# Changing a nanobody against a dioxygenase ferredoxin subunit

The target is the probable ferredoxin subunit of 3-phenylpropionate dioxygenase.

Target sequence: MSETWTFVCADGELLPSEMKTVWDEVTATPIVVFNFDGHFYALEDRCSHEDYELSPGTFDGATGSIECVLHGARFDVRDGRALCAPAYGPVTKFPVKFQHGGVWTRDDRG

The site combines strand residues, including Thr21, Val22, Trp23 and Pro30, with polar loops carrying Glu25, Arg46, Asp51, Tyr52, Glu53, Ser55 and Pro56. The binder is a 113-residue nanobody, numbered sequentially rather than by an antibody scheme.

Starting binder: DVQLVESGGGLVQPGGSLRLSCAASESLLRLGIMAWYRQGPGEQRELVAVIFSRGVTFYADSVKGRFTISRDNAKNMVYLLMSNLRPEDTAVYYCNRGRKDPWGQGTQVTVSS

Folding the sequences together gives this model.
């Protein structure tokens, strides 16, 4: 199968403790990409508790957590695991690669 | 249960414009991402445009530069402004917020000379 990657940003454009939302056109999936202390991670931009966007929440660049604005559910940006109640389950993690002077991601499900 | 009601469709000539409306029964601030889809005769439903709660937008290639999605959180309304319409834009248009809600009745757009 052909694999299509979505461009996120140029090298150096997304700073530590910042995040950016992109849209995977192939799968119709919102993806949020985090720079956690120089390491890049991608999660589905949808809180598992309420299906609300994750990216409006607070990204704590010191601990690597993202908190959903609606109910305060927190998730680890590195793997999407739930860190506390009321989170229903984890948020899906997506791959990140560095190529052609930039950061790329995609919804690799299915 | 969230209800999403589409309106504003109609018959229009090629090159014309229409503005579709989607009325939400709950606050858009709590609903998050909103989208327009369409389904033409004998076709699968396809994504047309997406708008995030903070206003970031994405469009299908077939409508880029011609369609504009917007939201008015105060009125709980999502809009699709369609310009330079073509016969291939003929479809039933649906407002939806992803995987949670059932599809509404939609609004018919017919582009015919």

All structures and binding outcomes here are predictions from modeled interfaces, not measurements.

Initially, the binder's CDR1 loop reaches target Pro30, Tyr52 and Glu53. In its CDR2, Phe52 lies against target Thr21, Trp23, Pro30 and Glu53, while Ser53 hydrogen-bonds to Glu53. Each change is made to the binder's parent sequence, the best design so far, and is kept only where stated.

## p.Leu29Gln and p.Leu31Arg

Summary for p.Leu29Gln with p.Leu31Arg: a predicted setback. In CDR1, Leu29 makes a backbone hydrogen bond to target Tyr52, which Leu31 grazes. The variant has no reliable pose. Two polar replacements may unsettle the loop, but their effects cannot be separated.

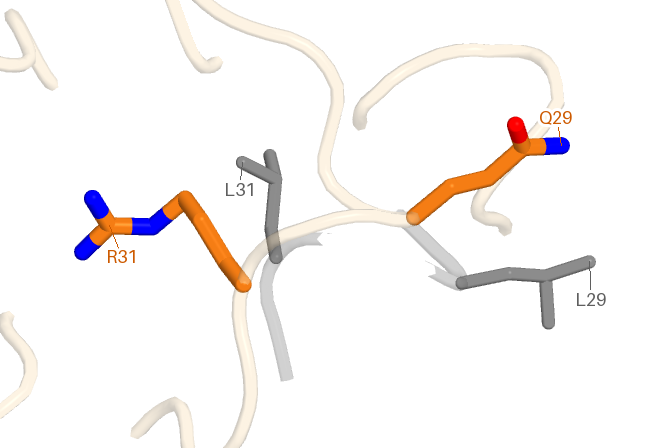
Close-up of p.Leu29Gln and p.Leu31Arg, with old side chains gray and new ones orange; target residues, blue in these views, are too distant to appear. Only one of the repeated predictions is pictured each time, with dashes for its possible hydrogen bonds; some don't hold up in repeat predictions, and the text doesn't count them.

## p.Tyr59Phe

When p.Tyr59Phe is evaluated for binding, the computed call is neutral. CDR2's Tyr59 only brushes target Glu25, so its hydroxyl seems dispensable, although the variant's placement is uncertain.

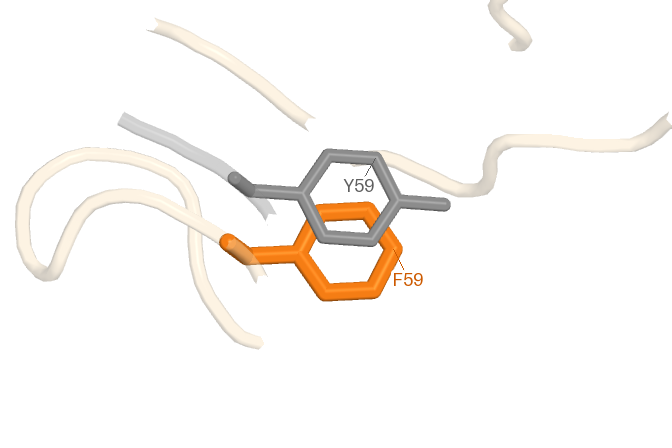
Close-up of p.Tyr59Phe, with no target residue near enough to draw.

## p.Val50Tyr

Carrying p.Val50Tyr, the nanobody is predicted to bind more weakly than the parent sequence. Val50 in CDR2 rests against target Trp23, and the variant finds no dependable pose. A tyrosine ring may be too bulky for the space beside that indole.

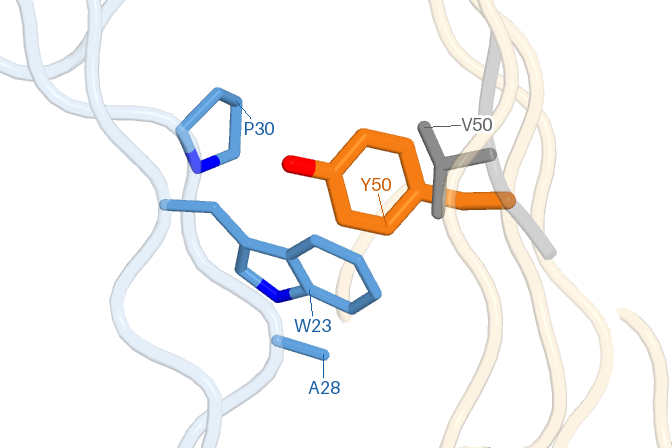
Close-up of p.Val50Tyr with target Trp23, Ala28 and Pro30.

## p.Arg30Trp and p.Ile33Lys

The thing to know about p.Arg30Trp with p.Ile33Lys is that the pair weakens the modeled interaction. In CDR1, Arg30 skims target Tyr52 and Leu70, while Ile33 packs against target Pro30 and Glu53 and makes a backbone hydrogen bond to the latter. No convincing pose emerges. Lysine may suit that packing poorly, but tryptophan could equally be responsible.

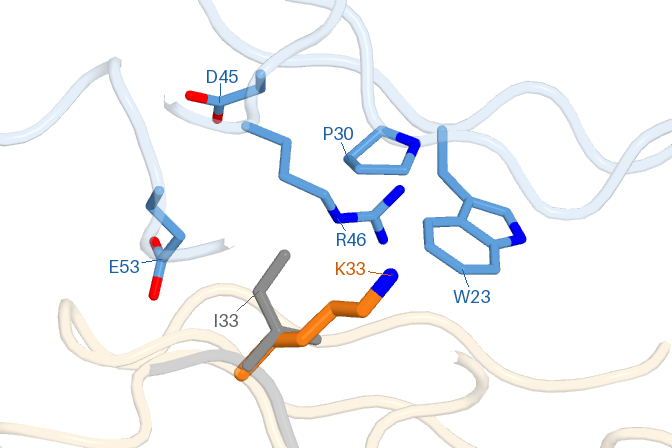
Close-up of p.Ile33Lys, laid onto the earlier pose, with target Trp23, Pro30, Asp45, Arg46 and Glu53.

## p.Phe58Ala

Our calculations indicate that p.Phe58Ala disfavors complex formation. CDR2's Phe58 covers target Val22 and Trp23, and the variant cannot be placed reliably. A methyl group presumably leaves much of that nonpolar surface uncovered.

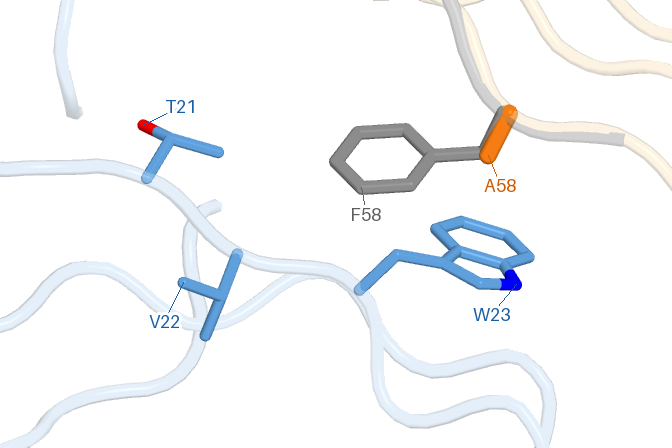
Close-up of p.Phe58Ala, laid onto the earlier pose, with target Thr21, Val22 and Trp23.

## p.Arg54Trp

Summary for p.Arg54Trp: a setback in predicted binding. Arg54 in CDR2 hydrogen-bonds to target Ser55 and lies along Ser55 and Pro56. With tryptophan, the pose is unresolved. A broad, rigid ring may follow this loop less easily than a flexible polar chain.

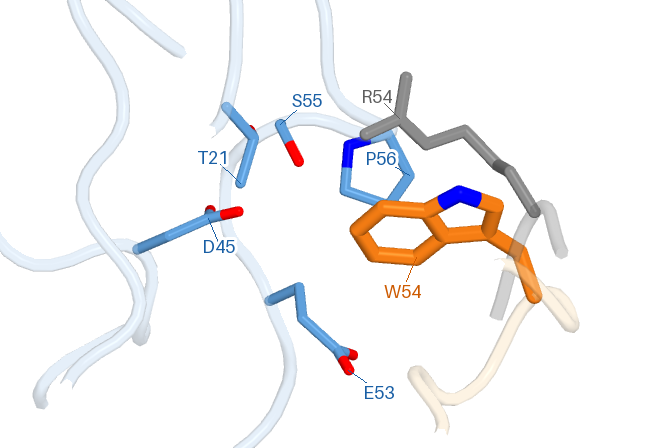
Close-up of p.Arg54Trp with target Thr21, Asp45, Glu53, Ser55 and Pro56.

## p.Ile33Arg

For p.Ile33Arg, the computed verdict on binding is unfavorable. Isoleucine's contacts with target Pro30 and Glu53 give way to an uncertain pose. Arginine might look like a partner for the glutamate, but the result suggests that close fit matters more here than opposite charge.

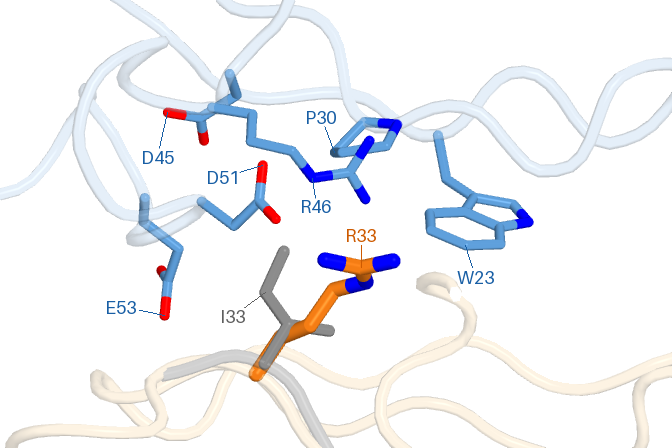
Close-up of p.Ile33Arg, laid onto the earlier pose, with target Trp23, Pro30, Asp45, Arg46, Asp51 and Glu53.

## p.Thr57Ala

Carrying p.Thr57Ala, the nanobody is expected to bind more strongly than the parent sequence. Neither residue at this CDR2 position touches the target consistently, and binder Arg54 actually loses its hydrogen bond and packing with target Ser55. The contacts do not explain the gain. This variant becomes the parent sequence.

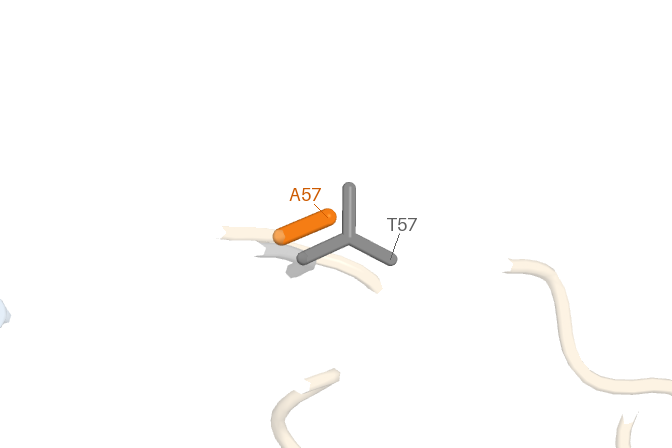
Close-up of p.Thr57Ala, with no target residue within drawing range.

## p.Ile33Val

The thing to know about p.Ile33Val is that it weakens the predicted interaction. Valine keeps isoleucine's branching but is one carbon shorter, and no trustworthy pose remains. Packing against target Pro30 and Glu53 seems sensitive to shape, so being nonpolar is not enough.

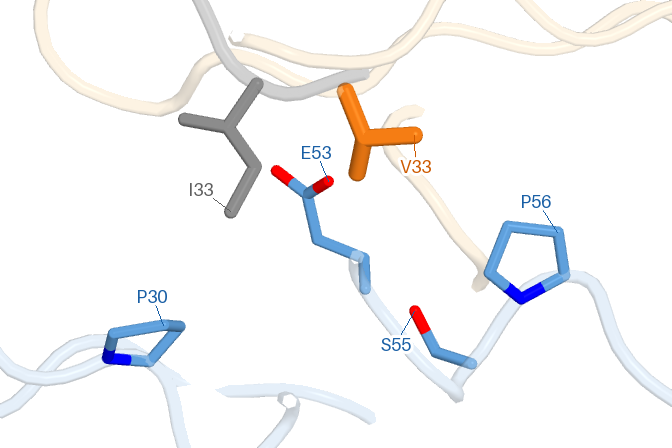
Close-up of p.Ile33Val with target Pro30, Glu53, Ser55 and Pro56.

## p.Leu31Arg and p.Gly32Glu

Our calculations indicate that p.Leu31Arg with p.Gly32Glu strongly disfavors complex formation. Both CDR1 residues lightly touch target Tyr52, and Gly32 also borders target Glu53. The variant has no settled pose. Glutamate could crowd the loop or repel Glu53, though arginine now appears in two unfavorable pairs and may share the blame.

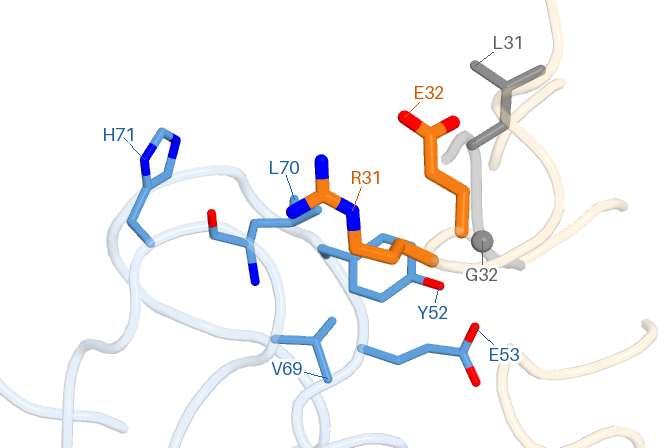
Close-up of p.Gly32Glu and p.Leu31Arg, laid onto the earlier pose, with target Tyr52, Glu53, Val69, Leu70 and His71.

## p.Leu29Pro and p.Ile33Thr

Summary for p.Leu29Pro with p.Ile33Thr: a large predicted setback. The parent sequence has backbone hydrogen bonds from these positions to target Tyr52 and Glu53, whereas the variant cannot be positioned with confidence. Proline may distort CDR1, and threonine offers target Pro30 less nonpolar surface. Either could contribute.

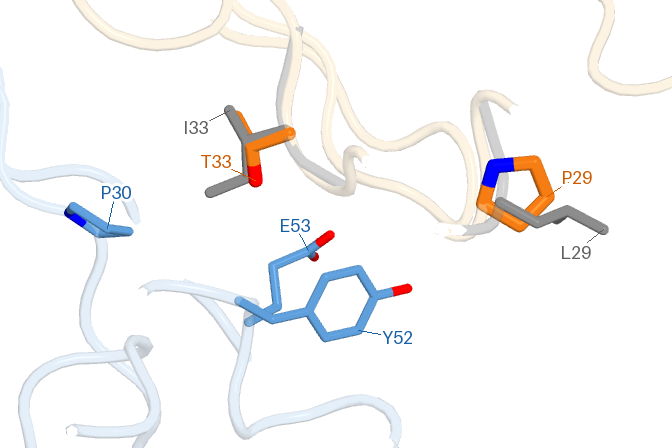
Close-up of p.Ile33Thr and p.Leu29Pro, laid onto the earlier pose, with target Pro30, Tyr52 and Glu53.

## p.Phe58Leu

When p.Phe58Leu is evaluated for binding, the computed call is strongly unfavorable. Leucine is hydrophobic, yet it yields no reliable pose in place of the ring's packing on target Val22 and Trp23. Together with the alanine variant, this suggests a need for a broad, flat side chain.

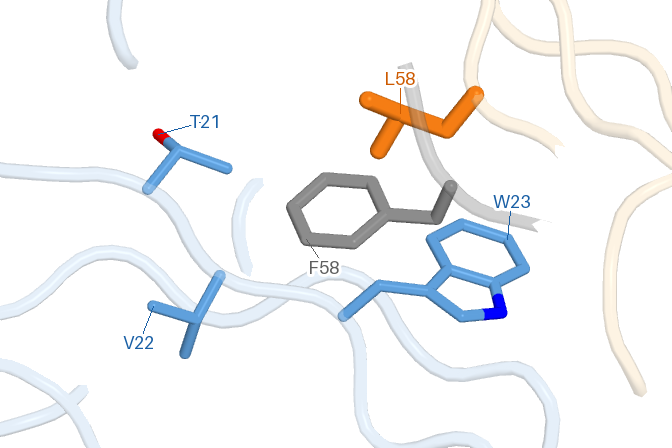
Close-up of p.Phe58Leu with target Thr21, Val22 and Trp23.

## p.Tyr59Met

Carrying p.Tyr59Met, the nanobody is predicted to be a weaker binder than the parent sequence. Its pose is uncertain, and tyrosine's marginal contact with target Glu25 does not explain why methionine costs something when phenylalanine does not.

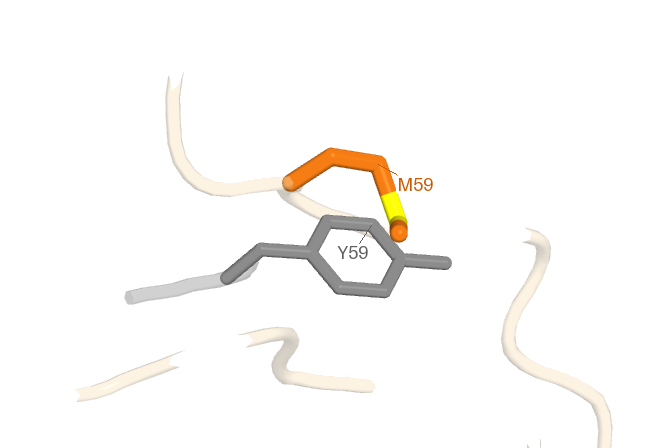
Close-up of p.Tyr59Met, with no target residue close enough to show.

## p.Arg30Leu and p.Arg99Lys

The thing to know about p.Arg30Leu with p.Arg99Lys is that the pair leaves predicted binding about the same. Position 30 still grazes target Tyr52. In the current parent sequence, CDR3's Arg99 packs against target Asp51 and forms a salt bridge with it, but lysine makes no lasting contact. The bridge from framework Lys64 to target Glu25 also disappears. Both bridges seem expendable, unless leucine compensates.

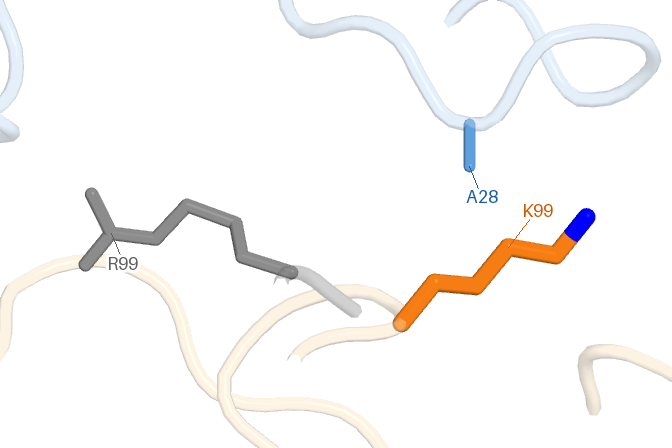
Close-up of p.Arg99Lys, with the old binder laid onto the new pose, beside target Ala28.

## p.Tyr59Pro and p.Arg99Leu

Our calculations indicate that p.Tyr59Pro with p.Arg99Leu favors complex formation. Neither new residue steadily touches the target, and the same bridges to target Asp51 and Glu25 are lost. The contacts leave the gain unexplained, and neither change can be credited alone. Both join p.Thr57Ala in the parent sequence.

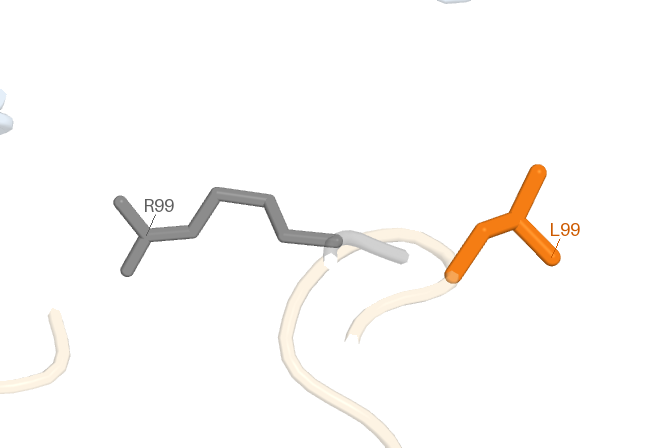
Close-up of p.Arg99Leu, with the old binder laid onto the new pose and no target residue near enough to draw.

## p.Leu29Tyr and p.Ser53Thr

Summary for p.Leu29Tyr with p.Ser53Thr: a modeled setback. Tyr29 retains the backbone hydrogen bond to target Tyr52. In CDR2, Thr53 keeps both of serine's hydrogen bonds to target Glu53 and adds packing against it. Nothing in these contacts accounts for the decline, a reminder that extra contact need not help.

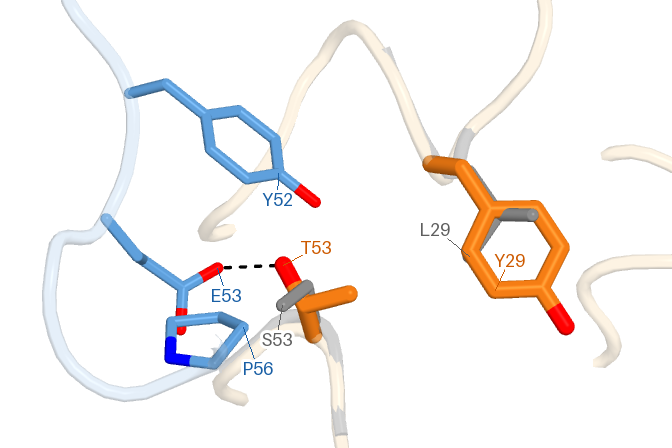
Close-up of p.Ser53Thr and p.Leu29Tyr with target Tyr52, Glu53 and Pro56.

## p.Ile33Pro

For p.Ile33Pro, the computed verdict on binding is strongly favorable. Proline keeps isoleucine's packing against target Pro30 and Glu53 and also reaches target Trp23. Its compact ring may fit this junction while restraining CDR1, a combination that lysine, arginine, valine and threonine cannot offer.

Other contacts shift too. Framework Leu47 moves from target Trp23 to Glu25, binder Leu99 meets target Ala28, and binder Asp61 no longer sits near the like-charged Glu25. These accompany two apparent costs: binder Leu29 loses its hydrogen bond to target Tyr52, and binder Lys100 approaches the positive target Arg46. The change is kept.

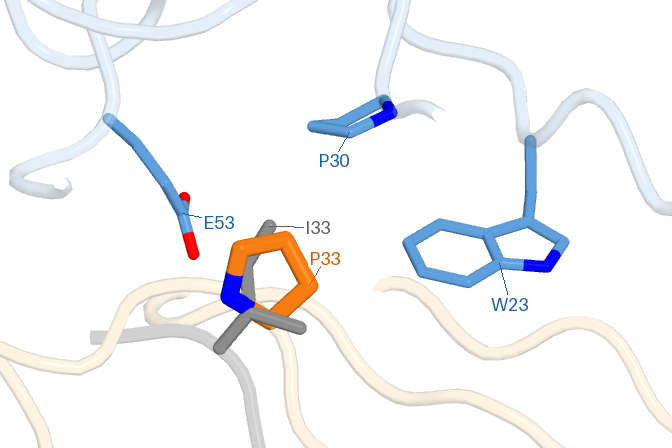
Close-up of p.Ile33Pro with target Trp23, Pro30 and Glu53.

## The final design

The best design carries p.Ile33Pro, p.Thr57Ala, p.Tyr59Pro and p.Arg99Leu. It is predicted to bind far better than the starting nanobody, with a confidently modeled interface.

Final binder: DVQLVESGGGLVQPGGSLRLSCAASESLLRLGPMAWYRQGPGEQRELVAVIFSRGVAFPADSVKGRFTISRDNAKNMVYLLMSNLRPEDTAVYYCNRGLKDPWGQGTQVTVSS

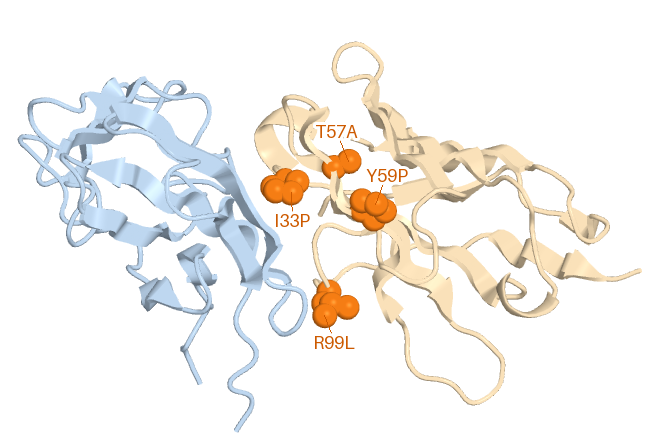
The whole final complex, with the target pale blue, the binder pale orange and side chains that differ from the start as orange spheres.

## What this target wants

The predictions favor close packing around target Trp23, Pro30 and Glu53. On the binder, that means proline at 33, a small nonpolar residue such as valine at 50, and phenylalanine at 58 against target Val22. Binder Phe52 spans the center, although it is never varied here. Binder Ser53 supplies hydrogen bonds to target Glu53, and the flexible Arg54 lies against target Pro56.

At the edges, the models favor Ala57 and the Pro59 and Leu99 pair, for reasons the contacts do not settle. Binder Arg97 and Lys100 form salt bridges with target Asp51 in the final model, but their importance is untested, and other bridges are lost without a net predicted cost.

The predictions argue against long charged residues or valine at binder position 33, bulky rings at 50 or 54, smaller replacements for Phe58, methionine at 59, and the paired charged substitutions at 31 and 32. Overall, they favor a good fit to the central patch over added bulk or charge.